# Mutating an antibody Fv against a tail assembly protein

The target was a tail assembly protein, or possibly one domain of it.

Target sequence: MIVTVQHLHTVPTWTTRQGYCHGRAREFFRRHGLDWMAFLQNGIEADLLIATGDALALKLVEHARQEVADGR

The binder was an antibody Fv, made of heavy and light variable domains.

Starting design: VH: QVQLVQSGAEVKKPGASVKVSCKASGYTFTSDPINWVRQAPRQGLEWMGMILPSHNYTRYAQKFKDRVTMTRDTSTSTVYMELSSLRSEDTAVYYCARQWMNVYYIRIDYWGQGTLVTVSS VL: DIVMTQTPLSLSVTPGQPASISCRSSESLLDDLGKNSLYWYLHKPGQPPQLLIYLASNRFSGVPDRFSGSGSGTDFTLKISRVEAEDVGVYYCMQLLEEPWTFGGGTKVEIK

The site was largely helical. It combined nonpolar residues such as L48, I50, A51 and L56 with polar and charged ones such as H32, E45 and E62. Target residues carry no prefix here, while binder residues are marked H: (heavy) or L: (light) and numbered sequentially along each chain.

All structures and outcomes were computed predictions, not measurements. Each round mutated the best design so far, called the template.

## Round 1: H:S54R, H:R59E, L:L33D

Put simply, these mutations made the binder stick far less tightly in the prediction. In the template, H:R59 hydrogen-bonded to the backbone of R31 and H32, L:L33 lay against A55, L56 and K59, and H:S54 grazed D47. The variant could not be placed reliably. Losing a hydrogen-bond donor and putting charge on a largely nonpolar patch were both plausible causes. The template was kept.

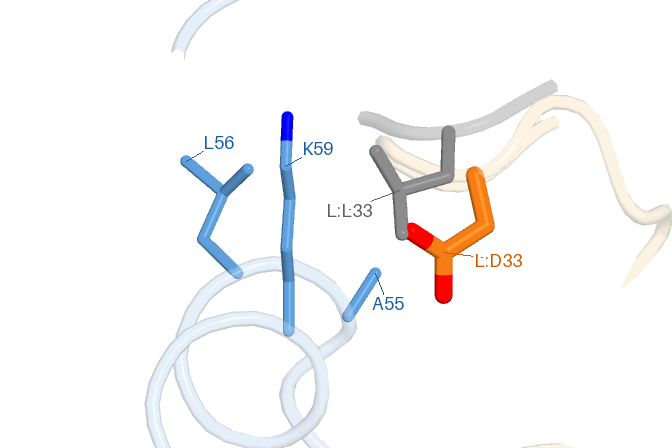
L:L33D overlaid on the template's pose near A55, L56 and K59, with the old side chain gray, the new one orange and target residues blue. Here and below, any dashes link polar atoms that lie close in one sampled model; only those that persist from model to model count as bonds in the text.

## Round 2: H:P33F, H:H55R, H:Q99L

The binder carrying these mutations fell far short of the template in predicted binding and was discarded. H:P33 had rested on A51, which H:Q99 also brushed, while H:H55 had met E45 and L48. Phenylalanine may have crowded the space around A51, but no dependable pose emerged to support that idea.

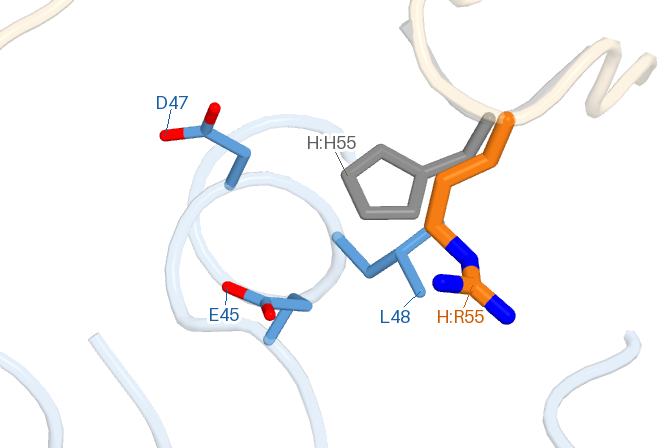
H:H55R overlaid on the template's pose beside E45, D47 and L48.

## Round 3: H:P33V, H:N102S, H:V103I

This combination merited a look because it improved predicted binding, and it became the template. H:V33 kept proline's contact with A51, while H:S102 gave up asparagine's faint contacts with I50 and L58. In CDR-H3, the third heavy-chain binding loop, H:V103 had touched V61 and E62, whereas H:I103 reached I50, L58 and E62. Its extra carbon may have covered the nonpolar helical surface better, although no mutation was tested alone.

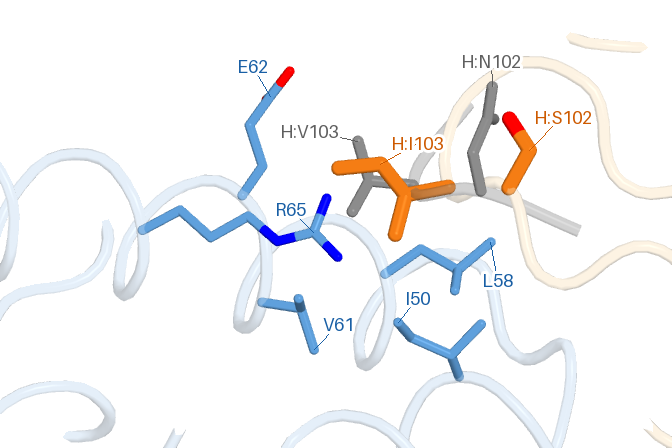
H:V103I and H:N102S with I50, L58, V61, E62 and R65.

## Round 4: H:R59Q

If H:R59Q went ahead, the prediction was for weaker binding, so the template stayed. Glutamine still touched H32 and hydrogen-bonded to it, but arginine's bonds to the backbone of R31 and H32 were gone. New contacts elsewhere, H:L52 with A51 and L:L33 with L58, did not compensate. Arginine's reach and multiple donors probably suited those backbone carbonyls better.

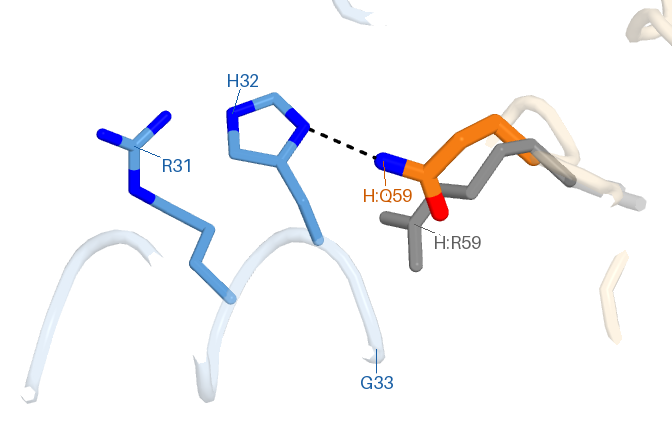
H:R59Q beside R31, H32 and G33.

## Round 5: L:W101L

The result for L:W101L: predicted binding deteriorated sharply, and the mutation was dropped. Tryptophan had only grazed T52, and the variant had no reliable pose, so target contacts did not explain the loss. The aromatic ring may have supported neighbouring loops where the two antibody domains meet.

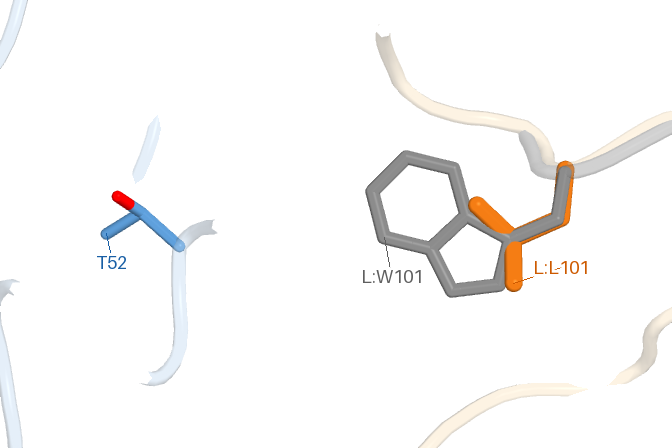
L:L101 replacing L:W101, overlaid on the template's pose near T52.

## Round 6: H:S54R, H:Y57L, H:I103D, L:D31Y

Once these mutations were introduced, the Fv became a far weaker predicted binder with no trustworthy pose, and the template stood. H:Y57 had hydrogen-bonded to the H32 backbone while lying against L34, L48 and A51, and a leucine side chain cannot make that bond. Aspartate at H:103 replaced a hydrophobic contact with a negative charge near E62. Either could have hurt, as could the bulkier residues at H:54, near D47, and L:31, on A55.

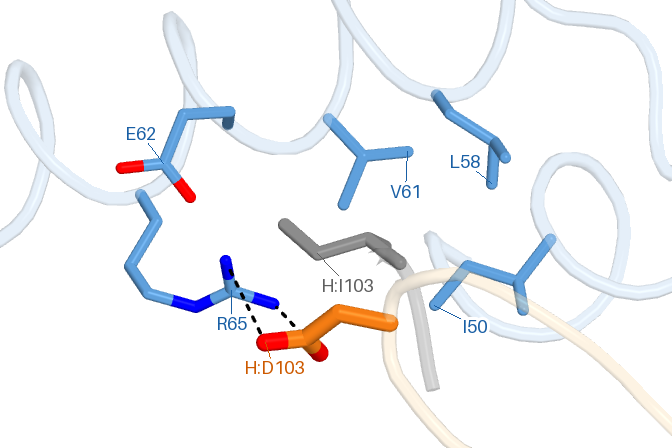
H:I103D with I50, L58, V61, E62 and R65.

## Round 7: H:M101Y, H:Y104R, L:D31F, L:D32N

In short, these mutations greatly loosened the modelled grip on the target, and none was kept. Flexible H:M101 had fitted against D47, I50 and A51, and H:Y104 had hydrogen-bonded to E62. L:D31 and L:D32 had touched A55 and L56, respectively. Rigid rings at H:101 or L:31 may have fitted poorly, but the variant's placement was too uncertain to tell.

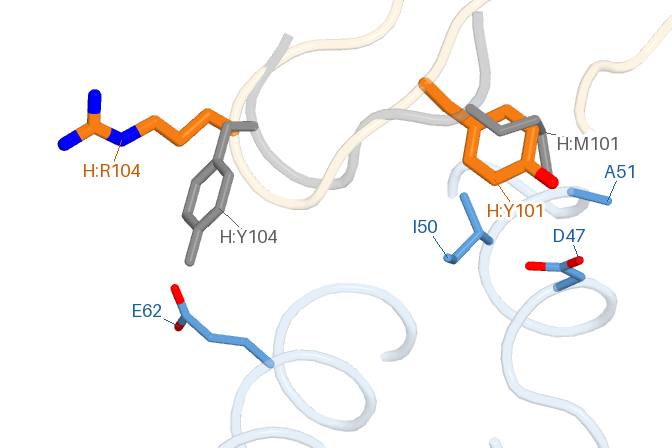
H:M101Y and H:Y104R overlaid on the template's pose with D47, I50, A51 and E62.

## Round 8: H:V33P, H:S102T, L:D32E

Carrying these mutations, the binder underperformed the template in predicted binding and was set aside. The restored proline only skimmed A51, H:T102 lightly touched I50 and L58, and L:E32 kept the contact with L56. Elsewhere H:I106 gained G53, but H:I103 no longer packed against L58, nor H:Y104 against E62. A looser fit at A51 and along CDR-H3 may have been the cost.

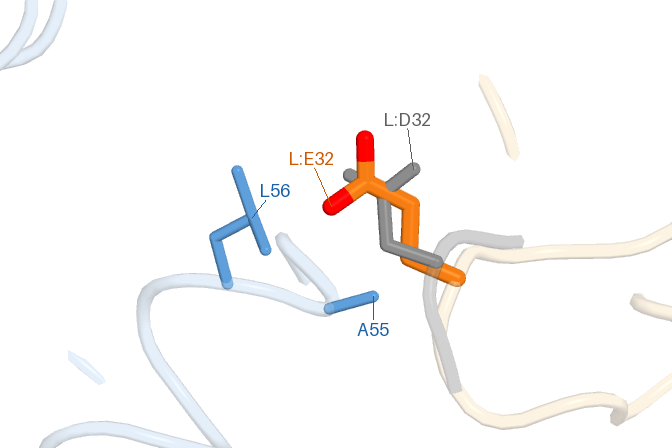
L:D32E beside A55 and L56.

## Round 9: H:Q99R

H:Q99R deserved attention because it greatly improved predicted binding, and it was carried forward. Glutamine had scarcely reached A51. Arginine lay against it and hydrogen-bonded to the backbone of both I50 and A51. H:L52 also gained contact with A51, and H:I106 with L58.

This mutation came alone, so it earned the credit. Carbonyls at the end of a helix often lack hydrogen-bond partners, and a long, positively charged donor probably satisfied them here.

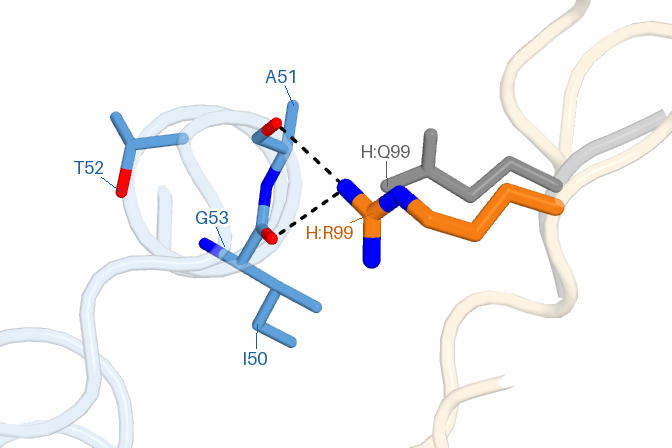
H:Q99R with I50, A51, T52 and G53.

## Round 10: H:L52Y

With H:L52Y in place, the template remained the better predicted binder and was retained. Tyrosine added L48 to leucine's contacts with D47 and A51, and other binder residues picked up T52, K59 and E62. However, H:R59 lost its bond to the H32 backbone, H:H55 its packing against E45, and H:I106 its contact with L58. The larger ring seemingly shifted the interface, trading useful contacts for poorer ones.

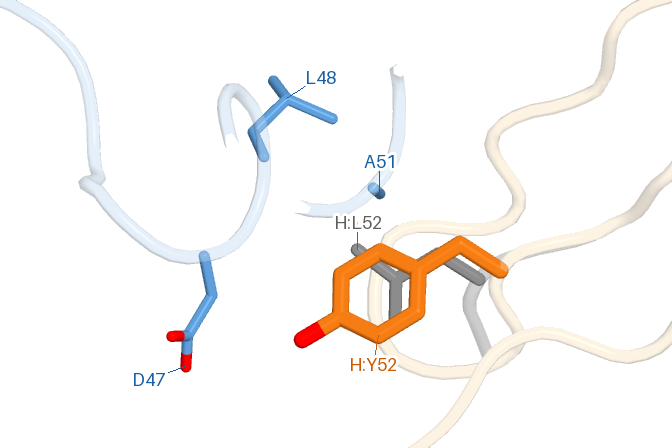
H:L52Y beside D47, L48 and A51.

## Round 11: H:V33I, H:I103D, H:I106G, L:E99I

The outcome for this set: computed binding fell steeply, no convincing pose emerged, and the template was unchanged. H:I103 had covered I50, L58, V61 and E62, with H:I106 also on L58. Aspartate and glycine would strip away much of that hydrophobic cover. H:I103D had also featured in round 6, but never appeared alone. Effects from H:33, on A51, or L:99, which lacked a steady contact, could not be excluded.

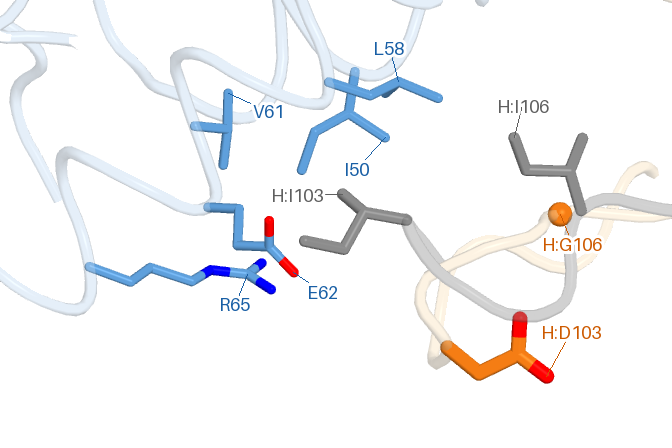
H:I103D and H:I106G overlaid on the template's pose with I50, L58, V61, E62 and R65.

## Round 12: H:R99M, H:M101L, L:L33D, L:W101L

After these mutations went in, the Fv was predicted to bind far more weakly, with no settled pose, and it was rejected. Methionine could not supply the hydrogen bonds of H:R99, and L:W101L had already been damaging alone. Those likely costs obscured any effect of altering H:M101, on D47, I50 and A51, or L:L33, on K59.

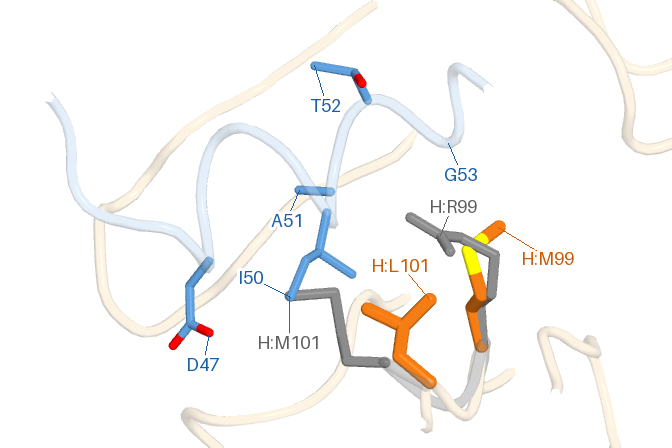
H:M101L and H:R99M overlaid on the template's pose with D47, I50, A51, T52 and G53.

## Round 13: H:I103L, L:D32E, L:S37R, L:W101Y

Put plainly, these mutations tightened predicted binding, and all entered the template. H:L103 kept isoleucine's partners and added R65. L:S37 had made no steady contact, but L:R37 hydrogen-bonded to the G53 backbone. L:E32 stayed on L56, though close to the like charge of D54, and L:Y101 grazed T52 as tryptophan had. The new bond and wider packing were plausible contributors, but neither was isolated.

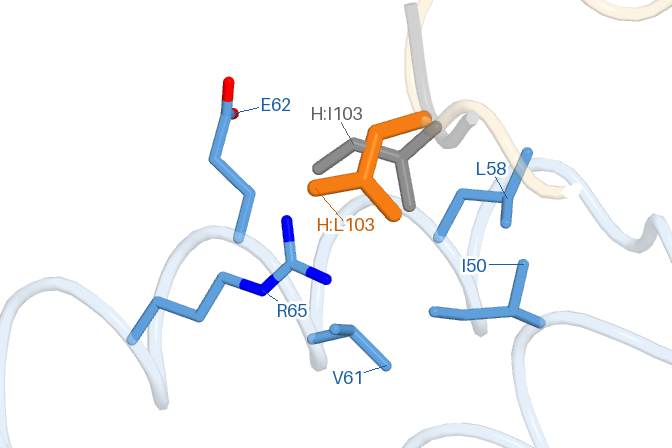
H:I103L with I50, L58, V61, E62 and R65.

## Round 14: L:E32F

The binder bearing L:E32F roughly matched the template in predicted binding, so glutamate stayed. Phenylalanine preserved the contact with L56 and removed the negative charge near D54. That repulsion may have been minor, or its relief offset by another cost.

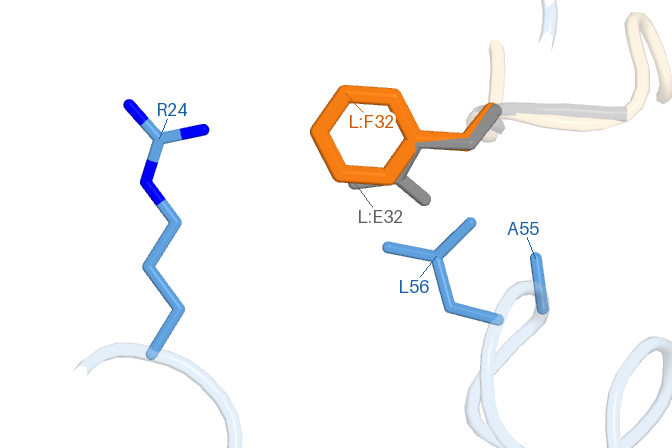
L:E32F near R24, A55 and L56.

## Round 15: H:H55Y

H:H55Y was worth examining because it hardly moved predicted binding, and histidine was kept. Tyrosine lay against E45, D47 and L48 just as histidine had, but lacked the hydrogen bond to E45. Ring packing thus appeared to matter more here than that bond.

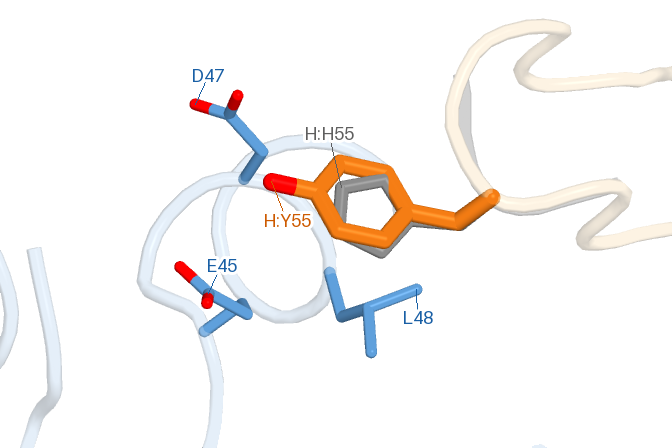
H:H55Y beside E45, D47 and L48.

## The resulting design

The best design came from round 13, and its predicted binding was far better than that of the start, with a confidently modelled interface. It carried H:P33V, H:Q99R, H:N102S, H:V103L, L:D32E, L:S37R and L:W101Y.

Final design: VH: QVQLVQSGAEVKKPGASVKVSCKASGYTFTSDVINWVRQAPRQGLEWMGMILPSHNYTRYAQKFKDRVTMTRDTSTSTVYMELSSLRSEDTAVYYCARRWMSLYYIRIDYWGQGTLVTVSS VL: DIVMTQTPLSLSVTPGQPASISCRSSESLLDELGKNRLYWYLHKPGQPPQLLIYLASNRFSGVPDRFSGSGSGTDFTLKISRVEAEDVGVYYCMQLLEEPYTFGGGTKVEIK

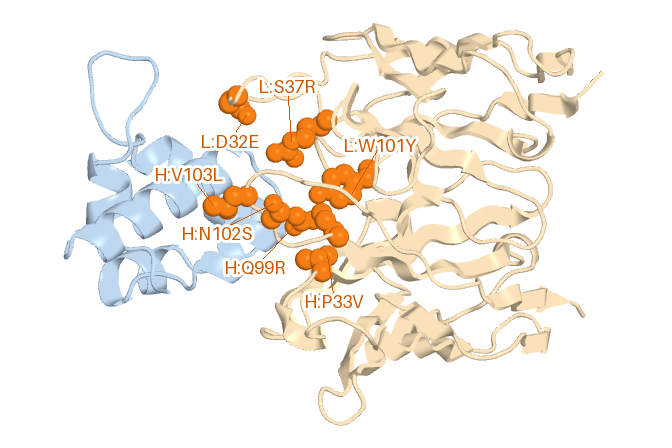
The final complex, with the target pale blue, the binder pale orange and side chains that differ from the start as orange spheres.

## What this target wants from a binder

The predictions favored long hydrogen-bond donors directed at the target's backbone. Single mutations supported arginine at H:99, for I50 and A51, and at H:59, for R31 and H32. L:R37 on G53 fitted the same pattern with less direct evidence.

They also favored aliphatic side chains over the helical surface: H:V33, H:L52 and H:M101 around A51, and H:L103 and H:I106 around L58. The best design kept L:L33 on A55 and K59, and tyrosines at H:57 and H:104 that bonded to H32 and E62. L:101 appeared to need an aromatic ring despite its slight contact, whereas L:32 accepted glutamate or phenylalanine and H:55 accepted histidine or tyrosine.

The changes to avoid, by these predictions, were tyrosine at H:52, glutamine at H:59 and leucine at L:101. Aspartate at the hydrophobic positions H:103 and L:33 also looked unfavorable, although it was only tested alongside other mutations.